# Replacements in a nanobody designed against a quinone oxidoreductase

The target was FMN-dependent NADH:quinone oxidoreductase 3 from *Pseudomonas fluorescens*.

Target sequence: MTRLLHIQCSPRLRRSASLEIAHSFIQSYRQQRPDTEVTTLDLWSLDLPELDQTAMDAKYAQLAGQPLGNAEQRAWARLQALAEPLHQADLLVLSIPLWNFSIPYKLKHFIDLVSHQGILFSFDPENSLQGLLRNKTAVAAYARGLDFSSRSSTPAPAFDFQKPYIEAWLNFIGIANQHSLIVEKTILGPDIDQASRQAAAEQAQALAQQLAARQY

Starting nanobody, numbered sequentially along the chain: QVQLQESGGGLVQAGGSLRLSCTTSGFTSNSGYGSWFRQAPGEEREFVGAIRLNDGATDYADSVEGRFTISRDNAKNTFYLQMNSLKTEDTAVYYCARATPILTSVDNAGGYDVWGQGTQVTVSS

In silico complex, binder last:
Amino acid sequence: MTRLLHIQCSPRLRRSASLEIAHSFIQSYRQQRPDTEVTTLDLWSLDLPELDQTAMDAKYAQLAGQPLGNAEQRAWARLQALAEPLHQADLLVLSIPLWNFSIPYKLKHFIDLVSHQGILFSFDPENSLQGLLRNKTAVAAYARGLDFSSRSSTPAPAFDFQKPYIEAWLNFIGIANQHSLIVEKTILGPDIDQASRQAAAEQAQALAQQLAARQY
Amino acid sequence: QVQLQESGGGLVQAGGSLRLSCTTSGFTSNSGYGSWFRQAPGEEREFVGAIRLNDGATDYADSVEGRFTISRDNAKNTFYLQMNSLKTEDTAVYYCARATPILTSVDNAGGYDVWGQGTQVTVSS
Repeated sequence: MTRLLHIQCSPRLRRSASLEIAHSFIQSYRQQRPDTEVTTLDLWSLDLPELDQTAMDAKYAQLAGQPLGNAEQRAWARLQALAEPLHQADLLVLSIPLWNFSIPYKLKHFIDLVSHQGILFSFDPENSLQGLLRNKTAVAAYARGLDFSSRSSTPAPAFDFQKPYIEAWLNFIGIANQHSLIVEKTILGPDIDQASRQAAAEQAQALAQQLAARQY
Repeated sequence: QVQLQESGGGLVQAGGSLRLSCTTSGFTSNSGYGSWFRQAPGEEREFVGAIRLNDGATDYADSVEGRFTISRDNAKNTFYLQMNSLKTEDTAVYYCARATPILTSVDNAGGYDVWGQGTQVTVSS
């Protein structure tokens, strides 16, 4: 039985390209593995806590081995609870629009809330950095409006800090088995947009069939 | 344990207004989405509009844009559909629905886990 966590990062109520591609992947995966349990974290429909002074005080007291007051204990427990779905999942699916070269601020907010020593990584000066989410697979569906191909006026090395950021974060937390699905050119007109979404959906279906055929 | 109850349906003359309410019991969160769908006799269930409960962002079907407004009162676990300038084509059973996860988009009925029983709205000419 696969436990699939979908992290939904787009604020759009409809027409989100990244969500459409993730949906194509998840539906094709579930057709091959009907017992798959899907949990979705819609970052825009959650009340994400602020990483405020109380949360930071809890973080530093925990690192120093010092006792927490009641407010700090509650703040820390909320951070742990936000990260728990990541620990429970076998397969992580992210649907991410590109915003200003990078990721939406709500995804960065979530990453900052959950990426803590003892929660998603550990650091020991003698044993270096170690991610805690081992033996998991990630699929990231990236959407961008422009053409990021090498022949375009907006090539990826100069304009795409979205995909490298997410890949680095996934490696950081221990998820080395990563796959990317990409839909581009979504603002270049309705015919180009639809063709790009269809091609990416077919790639998503093929990847889902490949991954669902593998053993646990 | 989670239940939705619509209220406010009825008979109204064309050009008139109605306000529907959808009250949630068993929920303790203002997260997620509330939406309205409608179904006329012999037709598929049709998206009317949705609200993201934590920040109030809304979206509407083209057929109702500018005439219908969705709002919420999270303290009462209730969201509303204000229907103005009603037309005979608006005659349908109106359903409210809630989802804490949305897999694809708010206009996809398959993404909603909890539905109300429906309330009849009849617009006479």

All structures and binding effects were evaluated by computer rather than measured.

## Trial 1: A57Y and T104M

Binder Ala57 in CDR2 became tyrosine, and Thr104 in CDR3 became methionine. Neither had assignable contacts, because the starting design could not be placed reliably on the target. With these replacements, predicted affinity stayed equally poor. The larger side chains established no binding position, and the starting design remained the current lead.

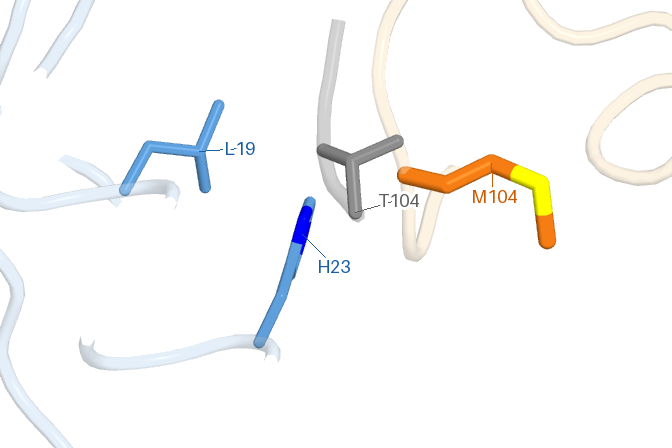
T104M is shown with target Leu19 and His23, with the old side chain gray, the new one orange and target residues blue. Only one of the repeated predictions is pictured each time, with dashes for its possible hydrogen bonds; the text goes by what most predictions agree on, which may be fewer bonds.

## Trial 2: S31W and D107Y

Aromatic residues replaced binder Ser31 in CDR1 and Asp107 in CDR3, both without known partners. The variant's predicted affinity stayed about level with the current lead's. Its placement was still uncertain, and both replacements were dropped.

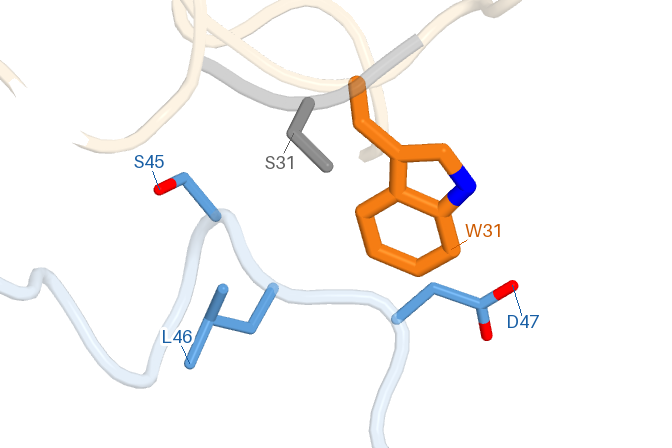
S31W is shown with target Ser45, Leu46 and Asp47.

## Trial 3: N30Y and R52V

Binder Asn30 in CDR1 became tyrosine, and Arg52 in CDR2 became valine; neither had defined contacts. The modelled complex was likely no tighter than the current lead's. No dependable arrangement emerged, and the pair was set aside.

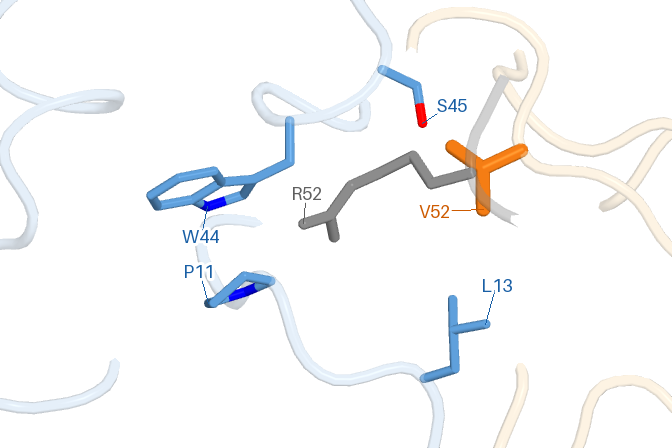
R52V is shown with target Pro11, Leu13, Trp44 and Ser45.

## Trial 4: R52T

Binder Arg52, still without an assigned partner, became a small, polar threonine. The variant showed equally poor predicted binding. Removing the long, charged side chain did not settle the nanobody on the target, so arginine stayed.

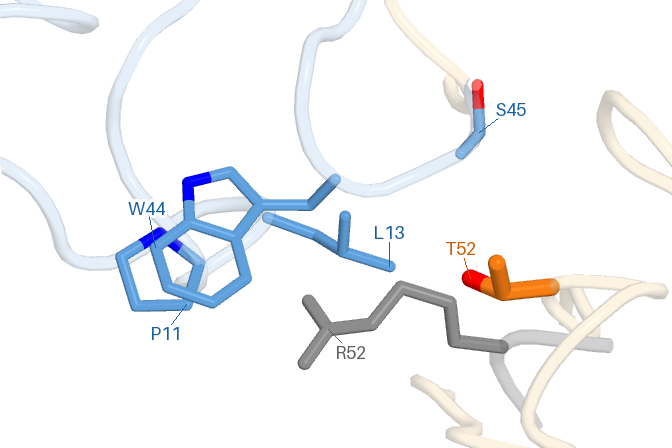
R52T is shown with target Pro11, Leu13, Trp44 and Ser45.

## Trial 5: L103Y and V106I

In the binder's CDR3, Leu103 became tyrosine and Val106 became isoleucine. Neither had established contacts. According to the prediction, the variant bound better than the current lead, which it replaced.

The nanobody now had a credible position, with Tyr103 grazing Thr39 and Thr40 on a target strand and Ile106 making no consistent contact. This hinted that tyrosine mattered more, although the trial could not separate the two.

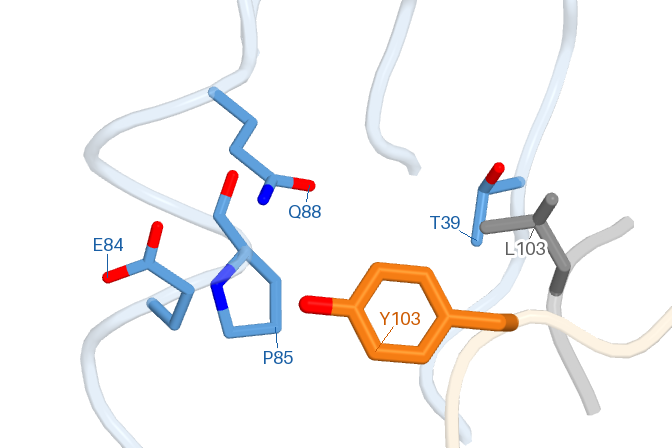
L103Y is shown with target Thr39, Glu84, Pro85 and Gln88, with the old binder laid onto the new pose.

## Trial 6: S29Y and T58I

Binder Ser29 in CDR1, which had no stable contact, became tyrosine. Thr58 in CDR2, which brushed target Leu13, became isoleucine. The variant and the current lead were predicted to bind about the same.

Tyr29 found no partner, Ile58 still only brushed Leu13, and binder Tyr33 lost its packing against target Ser45. The added hydrophobic surface apparently went unused, and neither replacement was kept.

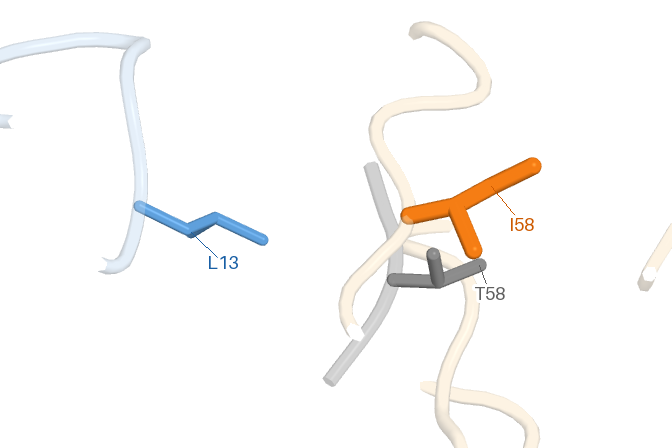
T58I is shown with target Leu13.

## Trial 7: I106V

Binder Ile106, which lacked a regular partner, reverted to valine. With this replacement, predicted affinity held, and the current lead kept isoleucine.

Val106 lay against target Leu13 and Arg14. Binder Arg52, Asn54 and Asp59 gained contacts, while Tyr33 and Pro101 lost packing against target Ser45 and Glu65 lost a salt bridge to target Arg14. These changes may have cancelled out. Since this variant differed from the start only by L103Y, tyrosine appeared sufficient for the earlier gain.

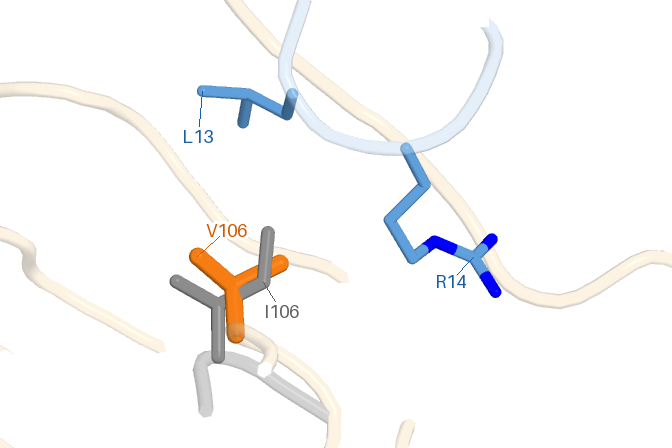
I106V is shown with target Leu13 and Arg14, with the old binder laid onto the new pose.

## Trial 8: P101K

Lysine replaced binder Pro101 in CDR3, which rested against Ser45 and Leu46 where a target helix gave way to a loop. Predicted affinity stayed roughly level with the current lead's, so proline was retained.

Lys101 made no lasting contact. Gains elsewhere may have compensated: binder Asn54 hydrogen-bonded to the backbone of target Trp44, the Thr58 backbone bonded to target Arg14, and Ile102 met target Pro85.

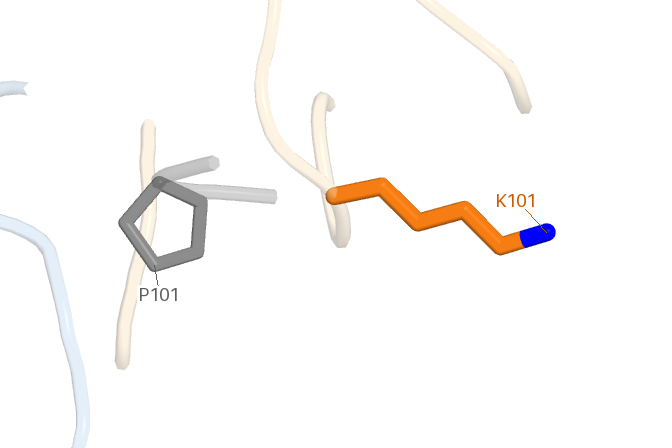
P101K is shown with the old binder laid onto the new pose and no target residue close enough to draw.

## Trial 9: P101S

The same binder proline, lying against target Ser45 and Leu46, became serine. The modelled complex was likely looser than the current lead's, and the replacement was rejected.

The nanobody could no longer be placed reliably. Lost proline contacts alone did not explain this, because lysine had been tolerated without them.

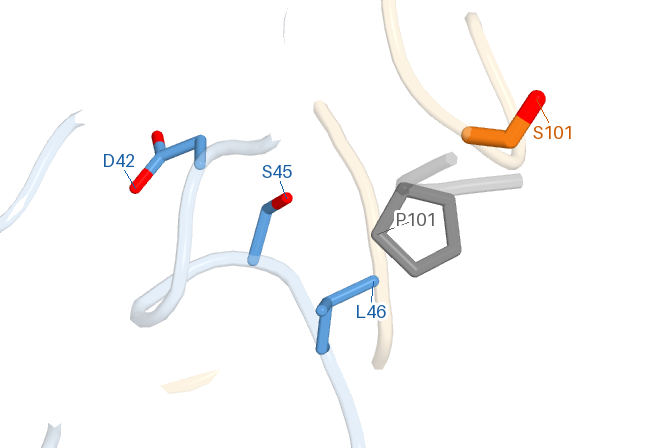
P101S is shown with target Asp42, Ser45 and Leu46.

## Trial 10: S31K

Binder Ser31, in light contact with target Ser45 and Asp47, became lysine. The variant showed reduced predicted binding and was discarded.

Its position became uncertain, even though a positive charge near an aspartate might seem attractive. Lysine may have been too long for this site.

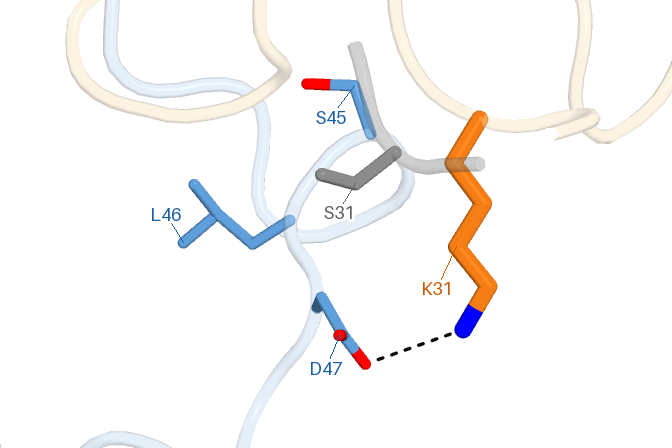
S31K is shown with target Ser45, Leu46 and Asp47.

## Trial 11: S31N and Y103T

Binder Ser31, beside target Ser45 and Asp47, became asparagine. Tyr103, which grazed target Thr39 and Thr40, became threonine. According to the prediction, the variant bound much like the current lead, and it was not adopted.

Asn31 packed against target Asp47, while Thr103 formed a backbone-to-backbone hydrogen bond with target Thr40. Binder Thr104 met target Val38, and Pro101 exchanged packing against target Ser45 for a backbone hydrogen bond. In this combination, position 103 apparently did not need an aromatic ring.

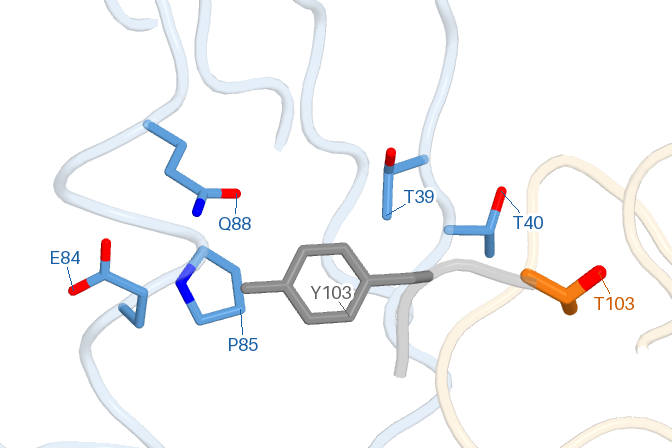
Y103T is shown with target Thr39, Thr40, Glu84, Pro85 and Gln88.

## Trial 12: S31T and T100S

Binder Ser31, still only brushing target Ser45 and Asp47, became threonine. Thr100 in CDR3, which had no stable contact, became serine. Compared with the current lead, the variant was predicted to bind more tightly, and both replacements were carried forward.

Thr31 packed against target Asp47, and binder Asn54 gained a hydrogen bond to the backbone of target Trp44. Threonine's extra methyl group may have improved the fit while preserving a hydroxyl. Ser100 found no regular partner, but could have contributed through loop shape.

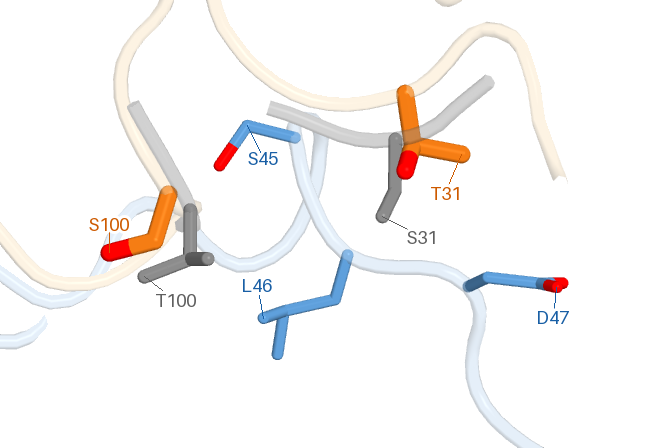
S31T and T100S are shown with target Ser45, Leu46 and Asp47.

## Trial 13: D55L and Y103L

Leucine replaced both binder Asp55 in CDR2, which skimmed target Pro11, and Tyr103, which now packed against target Thr40 and shared a backbone hydrogen bond with it. With these replacements, predicted affinity fell sharply, and the current lead stood.

No reliable placement survived. Leucine had also occupied position 103 in the starting design, so it may have suited this strand less than tyrosine or threonine did. The loss of Asp55 could also have been responsible.

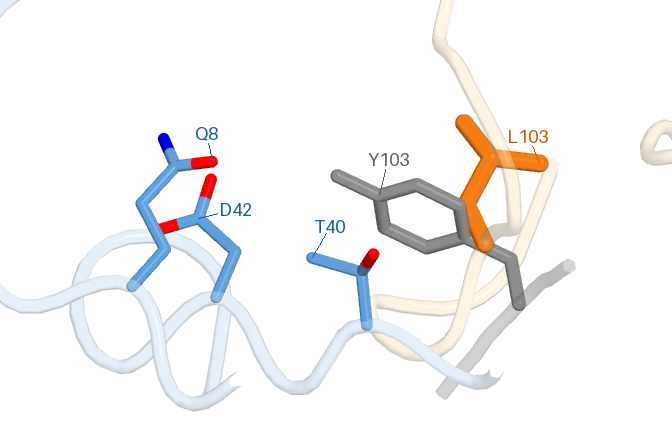
Y103L is shown with target Gln8, Thr40 and Asp42.

## Trial 14: A99P

Proline replaced binder Ala99, a CDR3 residue without consistent target contact. The variant's predicted affinity rose above the current lead's, and the replacement was kept.

Pro99 had no steady partner either. However, binder Ile102 gained packing against target Pro85, while Pro101 lost its packing against target Ser45 and Leu46. Because proline restricts the backbone, it probably acted by reshaping the loop.

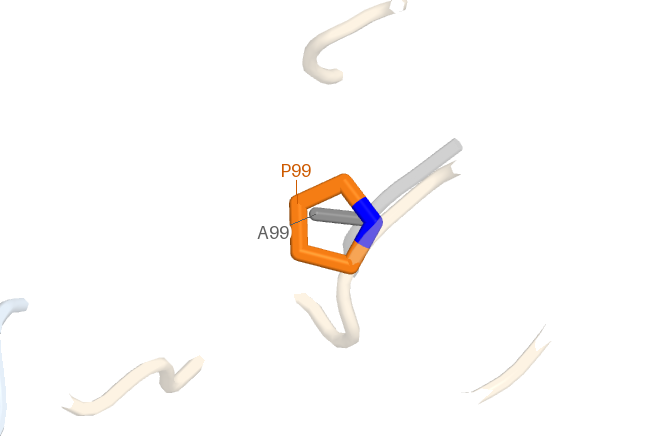
A99P is shown with no target residue close enough to draw.

## S31T, A99P, T100S, L103Y and V106I together

The best design carried these five replacements. It was predicted to bind far better than the start, with moderate confidence in its modelled interface.

Final sequence: QVQLQESGGGLVQAGGSLRLSCTTSGFTSNTGYGSWFRQAPGEEREFVGAIRLNDGATDYADSVEGRFTISRDNAKNTFYLQMNSLKTEDTAVYYCARPSPIYTSIDNAGGYDVWGQGTQVTVSS

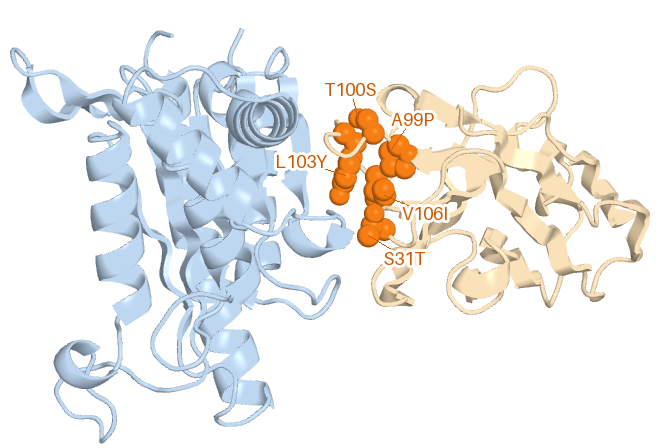
The whole final complex is shown with the target pale blue, the binder pale orange and side chains that differ from the start as orange spheres.

## What the predictions favored

In CDR1, the predictions favored a compact, polar threonine at position 31 against target Leu46 and Asp47. Beside it, binder Gly32 bonded backbone to backbone with target Ser45, and Tyr33 supplied packing and a hydrogen bond to target Asp42.

In CDR2, binder Arg52 formed a salt bridge with target Asp42 and lay against Pro11, Trp44 and Ser45. Binder Asn54 bonded to the backbone of target Trp44 and Leu46, and Ala57 met target Leu13. The acidic binder residues Asp59 and framework Glu65 paired with target Arg14. These roles came from the modelled structure and were not tested individually in this arrangement.

In CDR3, the predictions favored tyrosine at 103 along target Thr40, a hydrophobic Ile102 against target Thr39 and Pro85, and proline at 99, probably for loop shape. They disfavored lysine at 31, serine at 101, and leucines at 55 and 103 together.